The target is an Lrp/AsnC family transcriptional regulator from Tetrasphaera. Its binding site combines a helical face, including Pro111, Gly112, Leu114, Glu115 and Arg122, with a strand running from Thr129 to Ile133 and nearby residues such as Leu63, Thr110 and Leu135.Target sequence: MEDLDRELVRLLRADGRMSFTDLGKAVGLSTSAVHQRVRRLEERGVILGYAARVAYDQIGAPLTAFIEVTPFDQSAPDDVPEKLRGVPEIEACYSVAGDANYLLKARVATPGQLEELLGRIRVTANVSTHTTIALSTPWE

Starting nanobody: QVQLQESGGGLVQPGGSLRLSCAASGSISSELGFGWYRQPPGKQREWVATIFLRGVIFYADSVKGRFAISRDNAKNTVYLQMNDLKPEDTAVYYCNALGNNGESWGQGTQVTVSS

Modelled complex:
């Protein structure tokens, strides 16, 4: 990856709404050249997408949970990520080193919804869960 | 593993009060959120209130201002003070502990609000 592409990525990570014109000014390229480079970074999967950063407590999902999951049958094929794909409350799934196999990040509105989500995860993926609840987010 | 036993249910008139208790056995209170759920007649179980170790409390909208959840860590007991009770509060009330290895549930205590 070229140094110019690395700088475009850095700028877009800081401000995903930065215009191609302003990006061009920052890196010394025309708007058209920046557009072509950014498009190529998207096509190659270097830039996965763009999304708003959201204050989840203001849109009705103030609880963040980190859910460690371990399959009950460690000898079975490991299909946990595929089984949990599409569960809307799960924001991220990490394969982790440690006692658990995966760490999930989830956002929910209430402790009641968290209980319902944990039940769905256990049944859907046939796993045990260990949950840490973030009661607030000082920064991220 | 946590074991939970509810008590304090009964028959009460509208506008009355009851205090439910949930005794927890074990020493894992420092890691768990404790909560109350209820199952009205013929309806699905619904969440009522939860208290976490640091005293952070959540209530369902339908009970805010009328119910108060509290915790006595020395006794390993969680309470639900229910004031200004309404016929709609009639349900079996369940205590739960949310945490490691899933959830633990009590057997339930009946609350009936009737004139």
């Amino acid at each position: 990856m070229e140094d110019l592409d690395r700088e475009l990525v850095r700028l877009l990570r800081a401000d995903g709404r930065m215009s191609f014109t302003d990006l061009g000014k920052a890196v010394g390229l025309s708007t058209s050249a920046v557009h072509q480079r950014v498009r190529r970074l998207e096509e190659r999967g270097v830039i996965l997408g763009y999304a708003a950063r959201v204050a989840y407590d203001q849109i009705g999902a103030p609880l963040t949970a980190f859910i460690e999951v371990t399959p009950f049958d460690q000898s079975a094929p490991d299909d946990v990520p595929e089984k949990l794909r599409g569960v809307p409350e799960i924001e991220a799934c990490y394969s982790v080193a440690g006692d658990a196999n995966y760490l999930l990040k989830a956002r929910v509105a209430t402790p009641g919804q968290l209980e319902e989500l944990l039940g769905r995860i256990r049944v859907t993926a046939n796993v045990s869960t260990h949950t840490t609840i973030a009661l607030s987010t000082p920064w991220e | 593993q946590v074991q939970l036993q509810e008590s304090g249910g009964g028959l009460v008139q509208p506008g009355g009060s009851l205090r439910l208790s949930c005794a927890a056995s074990g020493s894992i209170s420092s890691e768990l959120g404790f909560g109350w759920y209820r199952q009205p007649p013929g309806k699905q179980r619904e969440w009522v209130a939860t208290i976490f170790l640091r005293g952070v409390i959540f209530y369902a909208d339908s009970v805010k201002g009328r119910f108060a959840i509290s915790r006595d860590n020395a006794k390993n007991t969680v309470y639900l003070q229910m004031n200004d009770l309404k016929p709609e509060d009639t349900a079996v009330y369940y205590c739960n502990a949310l945490g490691n290895n899933g959830e633990s549930w009590g057997q339930g205590t009946q609350v009936t609000v009737s004139s």

All structures and binding effects here come from computation, not from measurement. Numbering is sequential along each chain rather than following an antibody scheme. Mutations are always in the nanobody, and each variant is compared with the template, the best design so far.

Problem: What does Thr50Tyr + Val56Leu + Leu98Phe do to the starting nanobody?

Solution: It is predicted to bind much worse. Originally, CDR2 residues Thr50 and Val56 rest on target Pro111 and Leu135, and CDR3 Leu98 on target Leu114. The variant has no reliable placement, perhaps because three enlarged side chains crowd the interface.

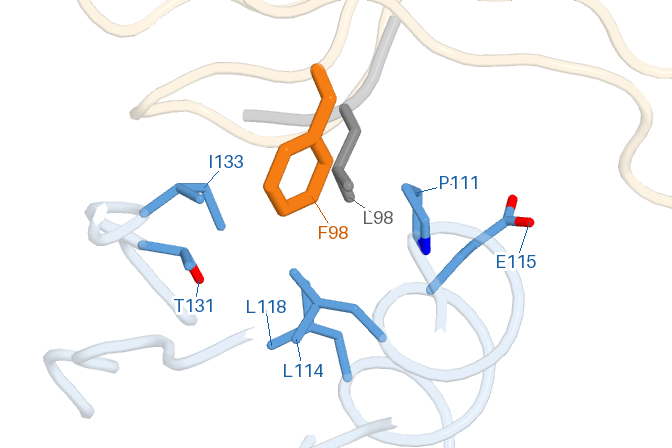
Leu98Phe near target Leu114 and Glu115, with the old side chain gray, the new one orange and target residues blue. Dashes in these pictures mark polar contacts in a single prediction; the text follows the consensus of the predictions, so the two can differ.

Problem: How does Arg54Asn + Asn100Gln fare?

Solution: The pair is expected to reduce affinity. In the template, CDR2 Arg54 has no steady partner, while CDR3 Asn100 lies against target His130. The variant's position is uncertain, so contacts cannot explain the loss.

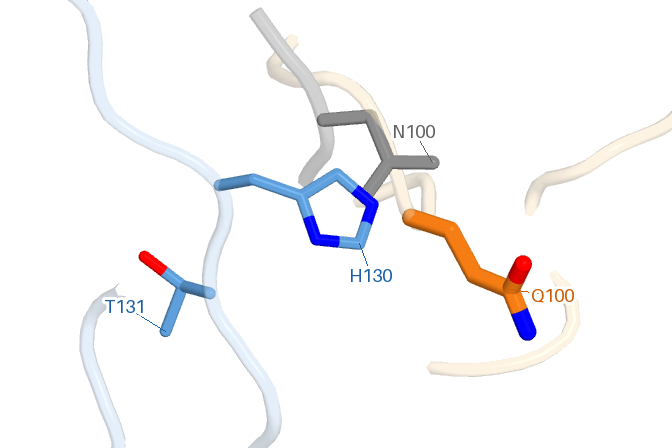
Asn100Gln beside target His130 and Thr131.

Problem: What follows from Val56Arg + Phe58Lys + Asn100Arg?

Solution: This is predicted to be very damaging, with no dependable pose. Positive charges replace side chains touching target Leu135, Leu63, Pro111 and His130, a largely nonpolar set that probably accommodates them poorly.

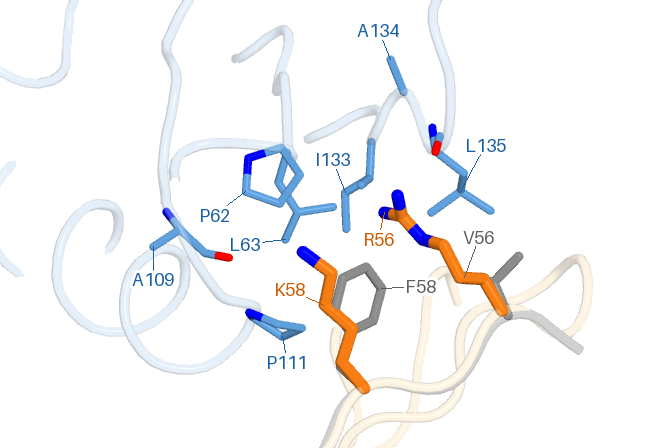
Phe58Lys and Val56Arg overlaid on the template's pose, near target Leu63, Pro111 and Leu135.

Problem: What is the effect of Asn100Gln + Asn101Arg + Glu103Ser?

Solution: These CDR3 mutations are expected to enhance affinity greatly. Gln100 keeps the contact with target His130 and adds packing against target Thr131 and a hydrogen bond to that residue's backbone. Its own backbone bonds to target Arg122. Position 101 only grazes the target, before and after.

Glu103 has a salt bridge to target Arg122 but sits near the negative target Glu115. Ser103 gives up the bridge and hydrogen-bonds to that glutamate, while framework Tyr37 and Trp105 stop packing against it. Less repulsion and a better hold on the strand plausibly contribute, though neither is isolated. This variant becomes the template.

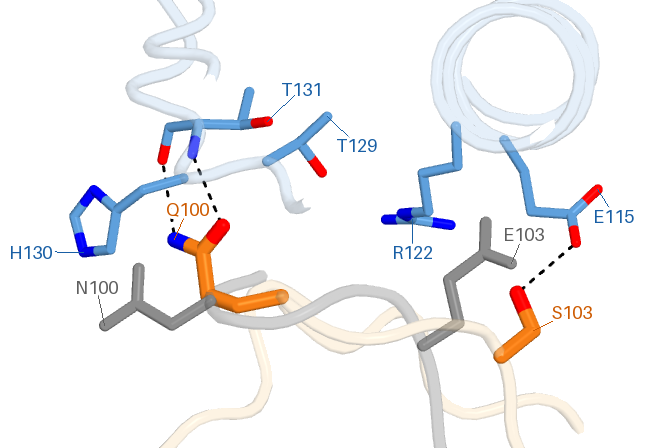
Asn100Gln and Glu103Ser with target Glu115, Arg122, His130 and Thr131.

Problem: How does Arg54Asn + Leu98Phe compare?

Solution: It is predicted to be tolerated, with binding about unchanged. Asn54 brushes target Leu135. Where Leu98 meets target Glu115, Phe98 also reaches target Leu114 and Leu118, and nanobody Tyr37 and Asn96 gain hydrogen bonds to the glutamate. The extra contacts bring no clear benefit, and the template stays.

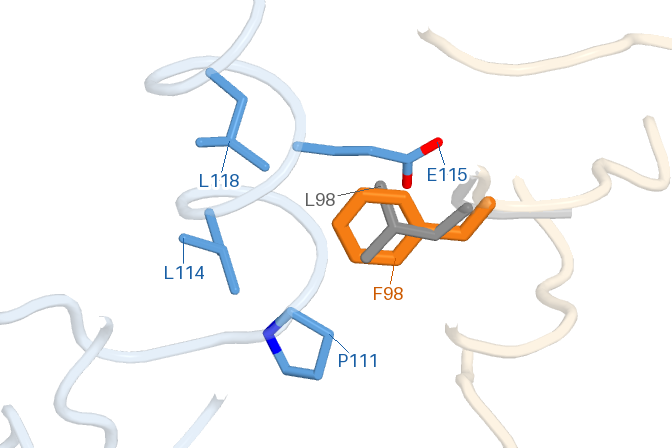
Leu98Phe with target Leu114, Glu115 and Leu118.

Problem: What happens with Phe52Leu + Arg54Asn?

Solution: This CDR2 pair is predicted to be advantageous. Phe52 presses on target Pro111, Ile133 and Leu135, whereas Leu52 makes only glancing contacts. Asn54, unlike the arginine, settles against target Leu135.

Nanobody Val56, Phe58 and Leu98 each lose some packing, but Gln100 gains a backbone-to-backbone hydrogen bond with target Thr131, and Arg101 meets target His130. Smaller CDR2 side chains may let CDR3 sit better along the strand. Both mutations join the template.

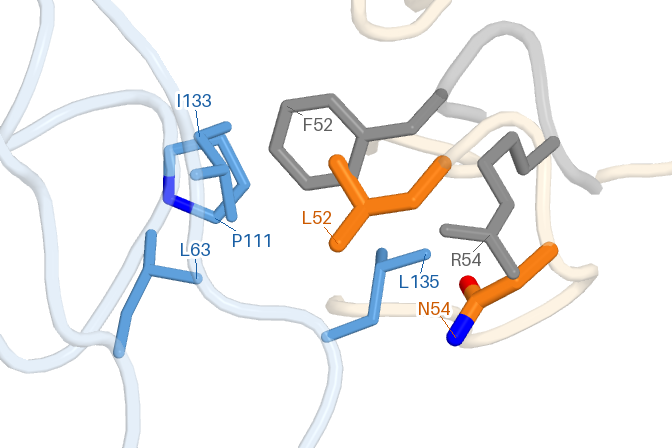
Phe52Leu and Arg54Asn near target Leu63, Pro111, Ile133 and Leu135.

Problem: What does Phe34Leu + Leu53Ile + Leu98Phe do?

Solution: The variant is predicted to bind worse. Nanobody positions 34 and 53 have no steady target contact either way. Phe98 turns leucine's light touch into packing on target Leu114, Glu115 and Leu118. Despite small gains elsewhere, Gln100 loses its backbone pairing with target Thr131, and Arg101 leaves target His130. Helix contact may come at the strand's expense.

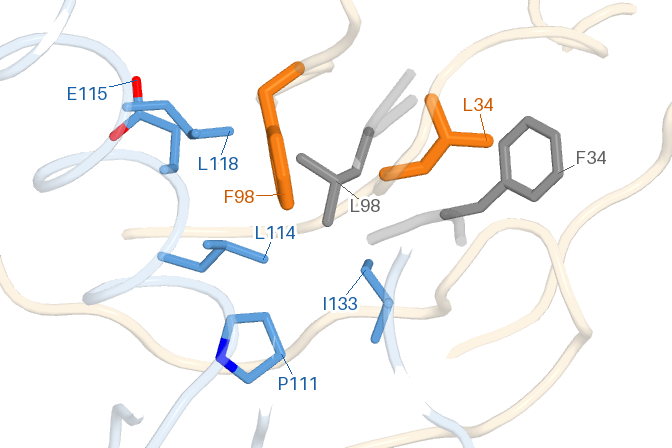
Leu98Phe and Phe34Leu with target Leu114, Glu115 and Leu118.

Problem: How does Thr50Ile + Asn54Lys + Ser103Phe fare?

Solution: It is expected to reduce affinity sharply, and no convincing complex emerges. The template residues touch target Pro111, Leu135 and Glu115, respectively. All three grow, and phenylalanine cannot supply serine's hydrogen bond, which may be part of the cost.

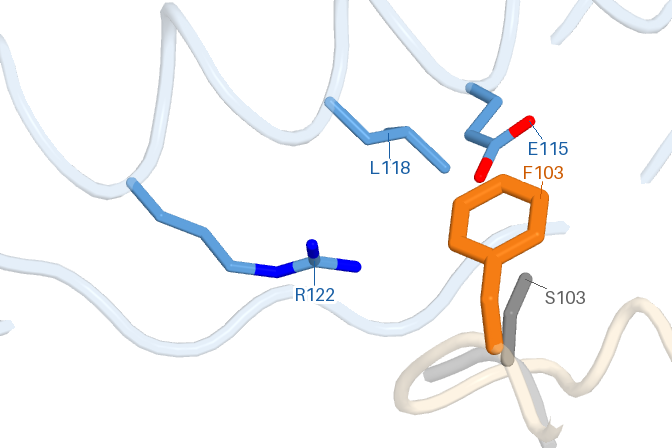
Ser103Phe near target Glu115, Leu118 and Arg122.

Problem: What comes of Phe58Gln + Arg101Pro + Gly102Thr?

Solution: Much worse binding is predicted, with the pose unresolved. The mutations remove a ring lying on target Pro111 and an arginine lying on target His130. Gly102 only skims target Arg122, but replacing it beside a new proline could restrict CDR3's shape.

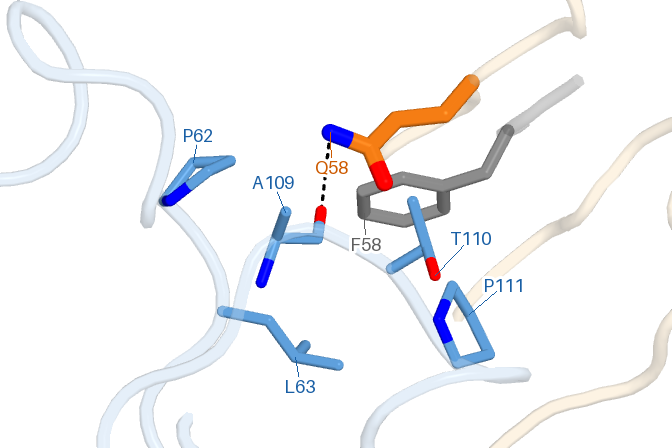
Phe58Gln near target Leu63 and Pro111.

Problem: What is the effect of Leu98Phe + Arg101Val + Ser103Arg?

Solution: These mutations are predicted to be highly damaging. They replace the CDR3 partners of target His130 and Glu115, and the nanobody has no reliable placement. Arginine might seem a good match for that glutamate, but opposite charge is not enough in this combination.

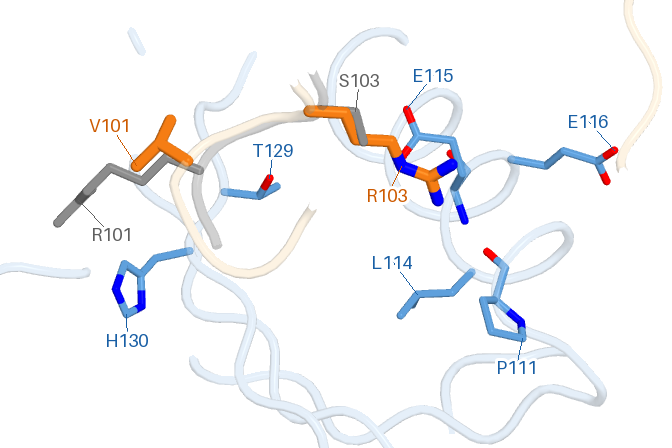
Ser103Arg and Arg101Val overlaid on the template's pose, near target Glu115 and His130.

Problem: How does Leu32Val + Thr50Pro + Ser103Glu compare?

Solution: It is predicted to bind far worse, without a settled pose. CDR1 Leu32 covers target Thr131 and Ile133, which the shorter valine may not reach. Proline could distort the backbone facing target Pro111, and Glu103 probably restores repulsion with target Glu115.

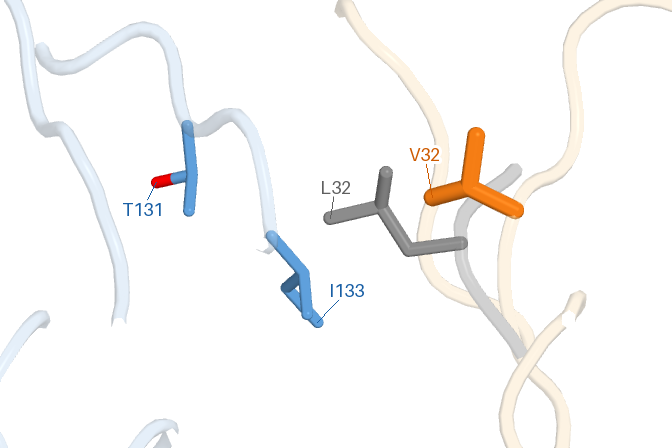
Leu32Val overlaid on the template's pose, beside target Thr131 and Ile133.

Problem: What happens with Leu32Thr + Thr50Trp + Arg101Leu?

Solution: A large drop in affinity is expected. The variant's contacts are uncertain, but threonine offers target Ile133 less nonpolar surface than Leu32, tryptophan may be too bulky against target Pro111, and target His130 loses its arginine partner.

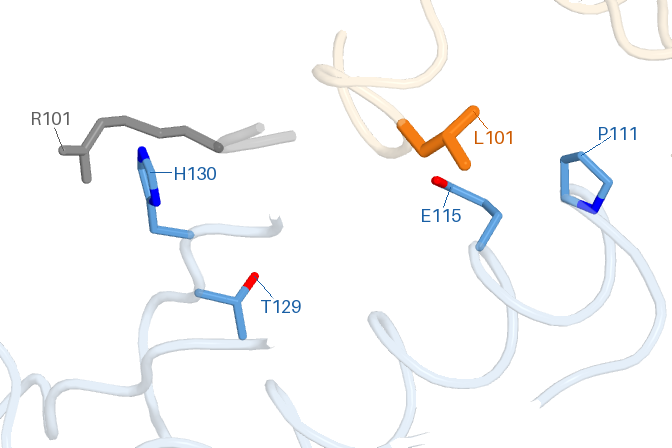
Arg101Leu overlaid on the template's pose, with target Thr129 and His130.

Problem: What does Leu32Met + Asn54Ile + Arg101Ser do?

Solution: The set is predicted to be strongly damaging. The template residues span target His130, Thr131, Ile133 and Leu135. No trustworthy pose shows which replacement matters, although serine would probably lack arginine's reach.

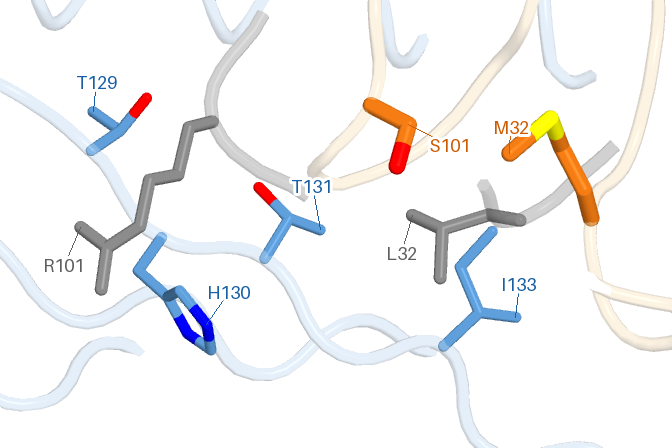
Arg101Ser and Leu32Met overlaid on the template's pose, near target His130, Thr131 and Ile133.

Problem: What follows from Thr50Leu + Gln100Ser + Arg101Asn?

Solution: This variant is expected to reduce affinity greatly, and its placement is unclear. Leucine adds bulk where Thr50 meets target Pro111. Shortening both CDR3 side chains may weaken their hold on target His130 and Thr131.

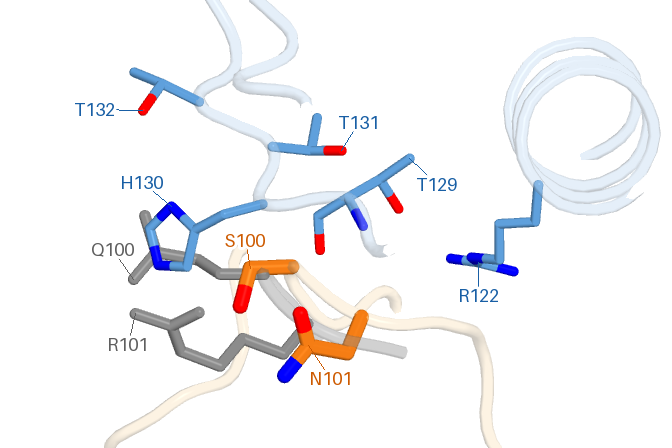
Gln100Ser and Arg101Asn with target Arg122, His130 and Thr131.

Problem: How does Glu31Val + Leu98Phe fare?

Solution: It is predicted to bind worse. CDR1 position 31 has no steady contact in either form. Phe98 again lies on the helix, and nanobody Tyr37 and Asn96 bond to target Glu115. Yet Leu32 leaves target Thr131, Gln100 loses its backbone pairing, and Arg101 leaves target His130, suggesting that the strand matters more.

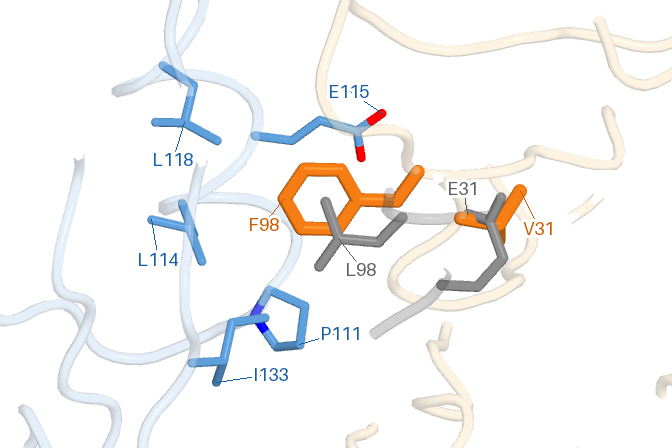
Leu98Phe and Glu31Val with target Leu114, Glu115 and Leu118.

Problem: What is the effect of Leu53Ile + Leu98Phe?

Solution: The pair is predicted to be very damaging, leaving no credible pose. In the template, Leu53 has no steady partner and Leu98 only brushes the target, so these contacts do not explain so large a loss.

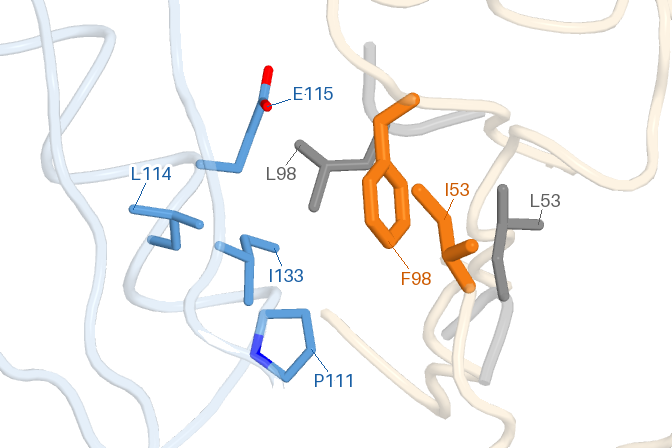
Leu98Phe and Leu53Ile overlaid on the template's pose, with target Pro111, Leu114, Glu115 and Ile133.

Problem: How does Ile28Leu + Leu98Phe compare?

Solution: Binding is predicted to be much worse. CDR1 position 28 makes no steady contact before or after. Phe98 engages target Leu114, Glu115 and Leu118, while Leu32 loses target Ile133, Gln100 its backbone pairing, and Arg101 target His130. The template that tolerates Phe98 lacks those two CDR3 contacts already, so it may have less to lose.

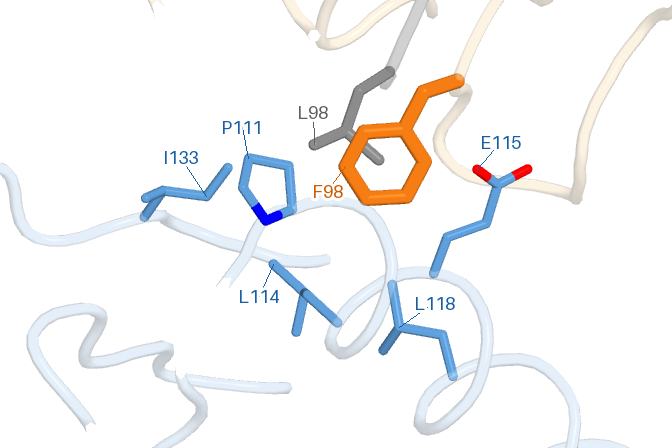
Leu98Phe among target Leu114, Glu115, Leu118 and Ile133.

The best design overall carries Phe52Leu + Arg54Asn + Asn100Gln + Asn101Arg + Glu103Ser. It is predicted to bind far better than the starting nanobody, with moderate confidence in the modelled interface.

Final sequence: QVQLQESGGGLVQPGGSLRLSCAASGSISSELGFGWYRQPPGKQREWVATILLNGVIFYADSVKGRFAISRDNAKNTVYLQMNDLKPEDTAVYYCNALGQRGSSWGQGTQVTVSS

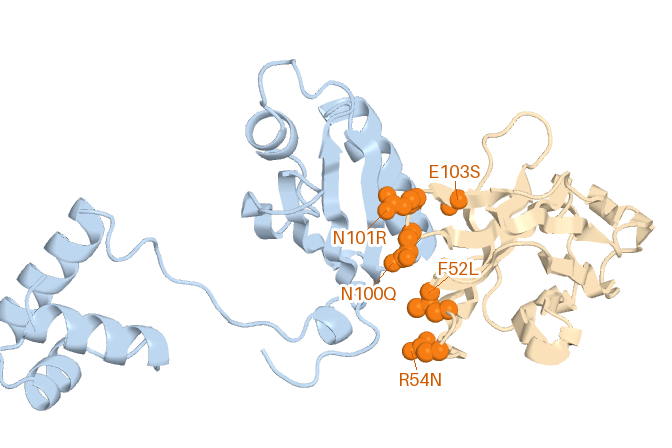
The final complex, with the target pale blue, the nanobody pale orange and the mutated side chains as orange spheres.

The predictions favor a binder that holds the target's strand: glutamine at 100 hydrogen-bonding to target Thr131, arginine at 101 against target His130, and leucine at 32 over target Thr131 and Ile133. Opposite target Glu115, they favor a small, neutral hydrogen-bond donor at 103. Nanobody Thr50 and Phe58 give target Pro111 compact and aromatic partners, Trp47 covers target Thr110 and Gly112, and Asn54, paired with the smaller Leu52, reaches target Leu135.

They disfavor bulk or proline at nanobody position 50, charges facing the nonpolar patch, acidic or large residues at 103, and phenylalanine at 98 when it costs strand contacts. Every variant changes several residues, so these preferences are inferences from combinations.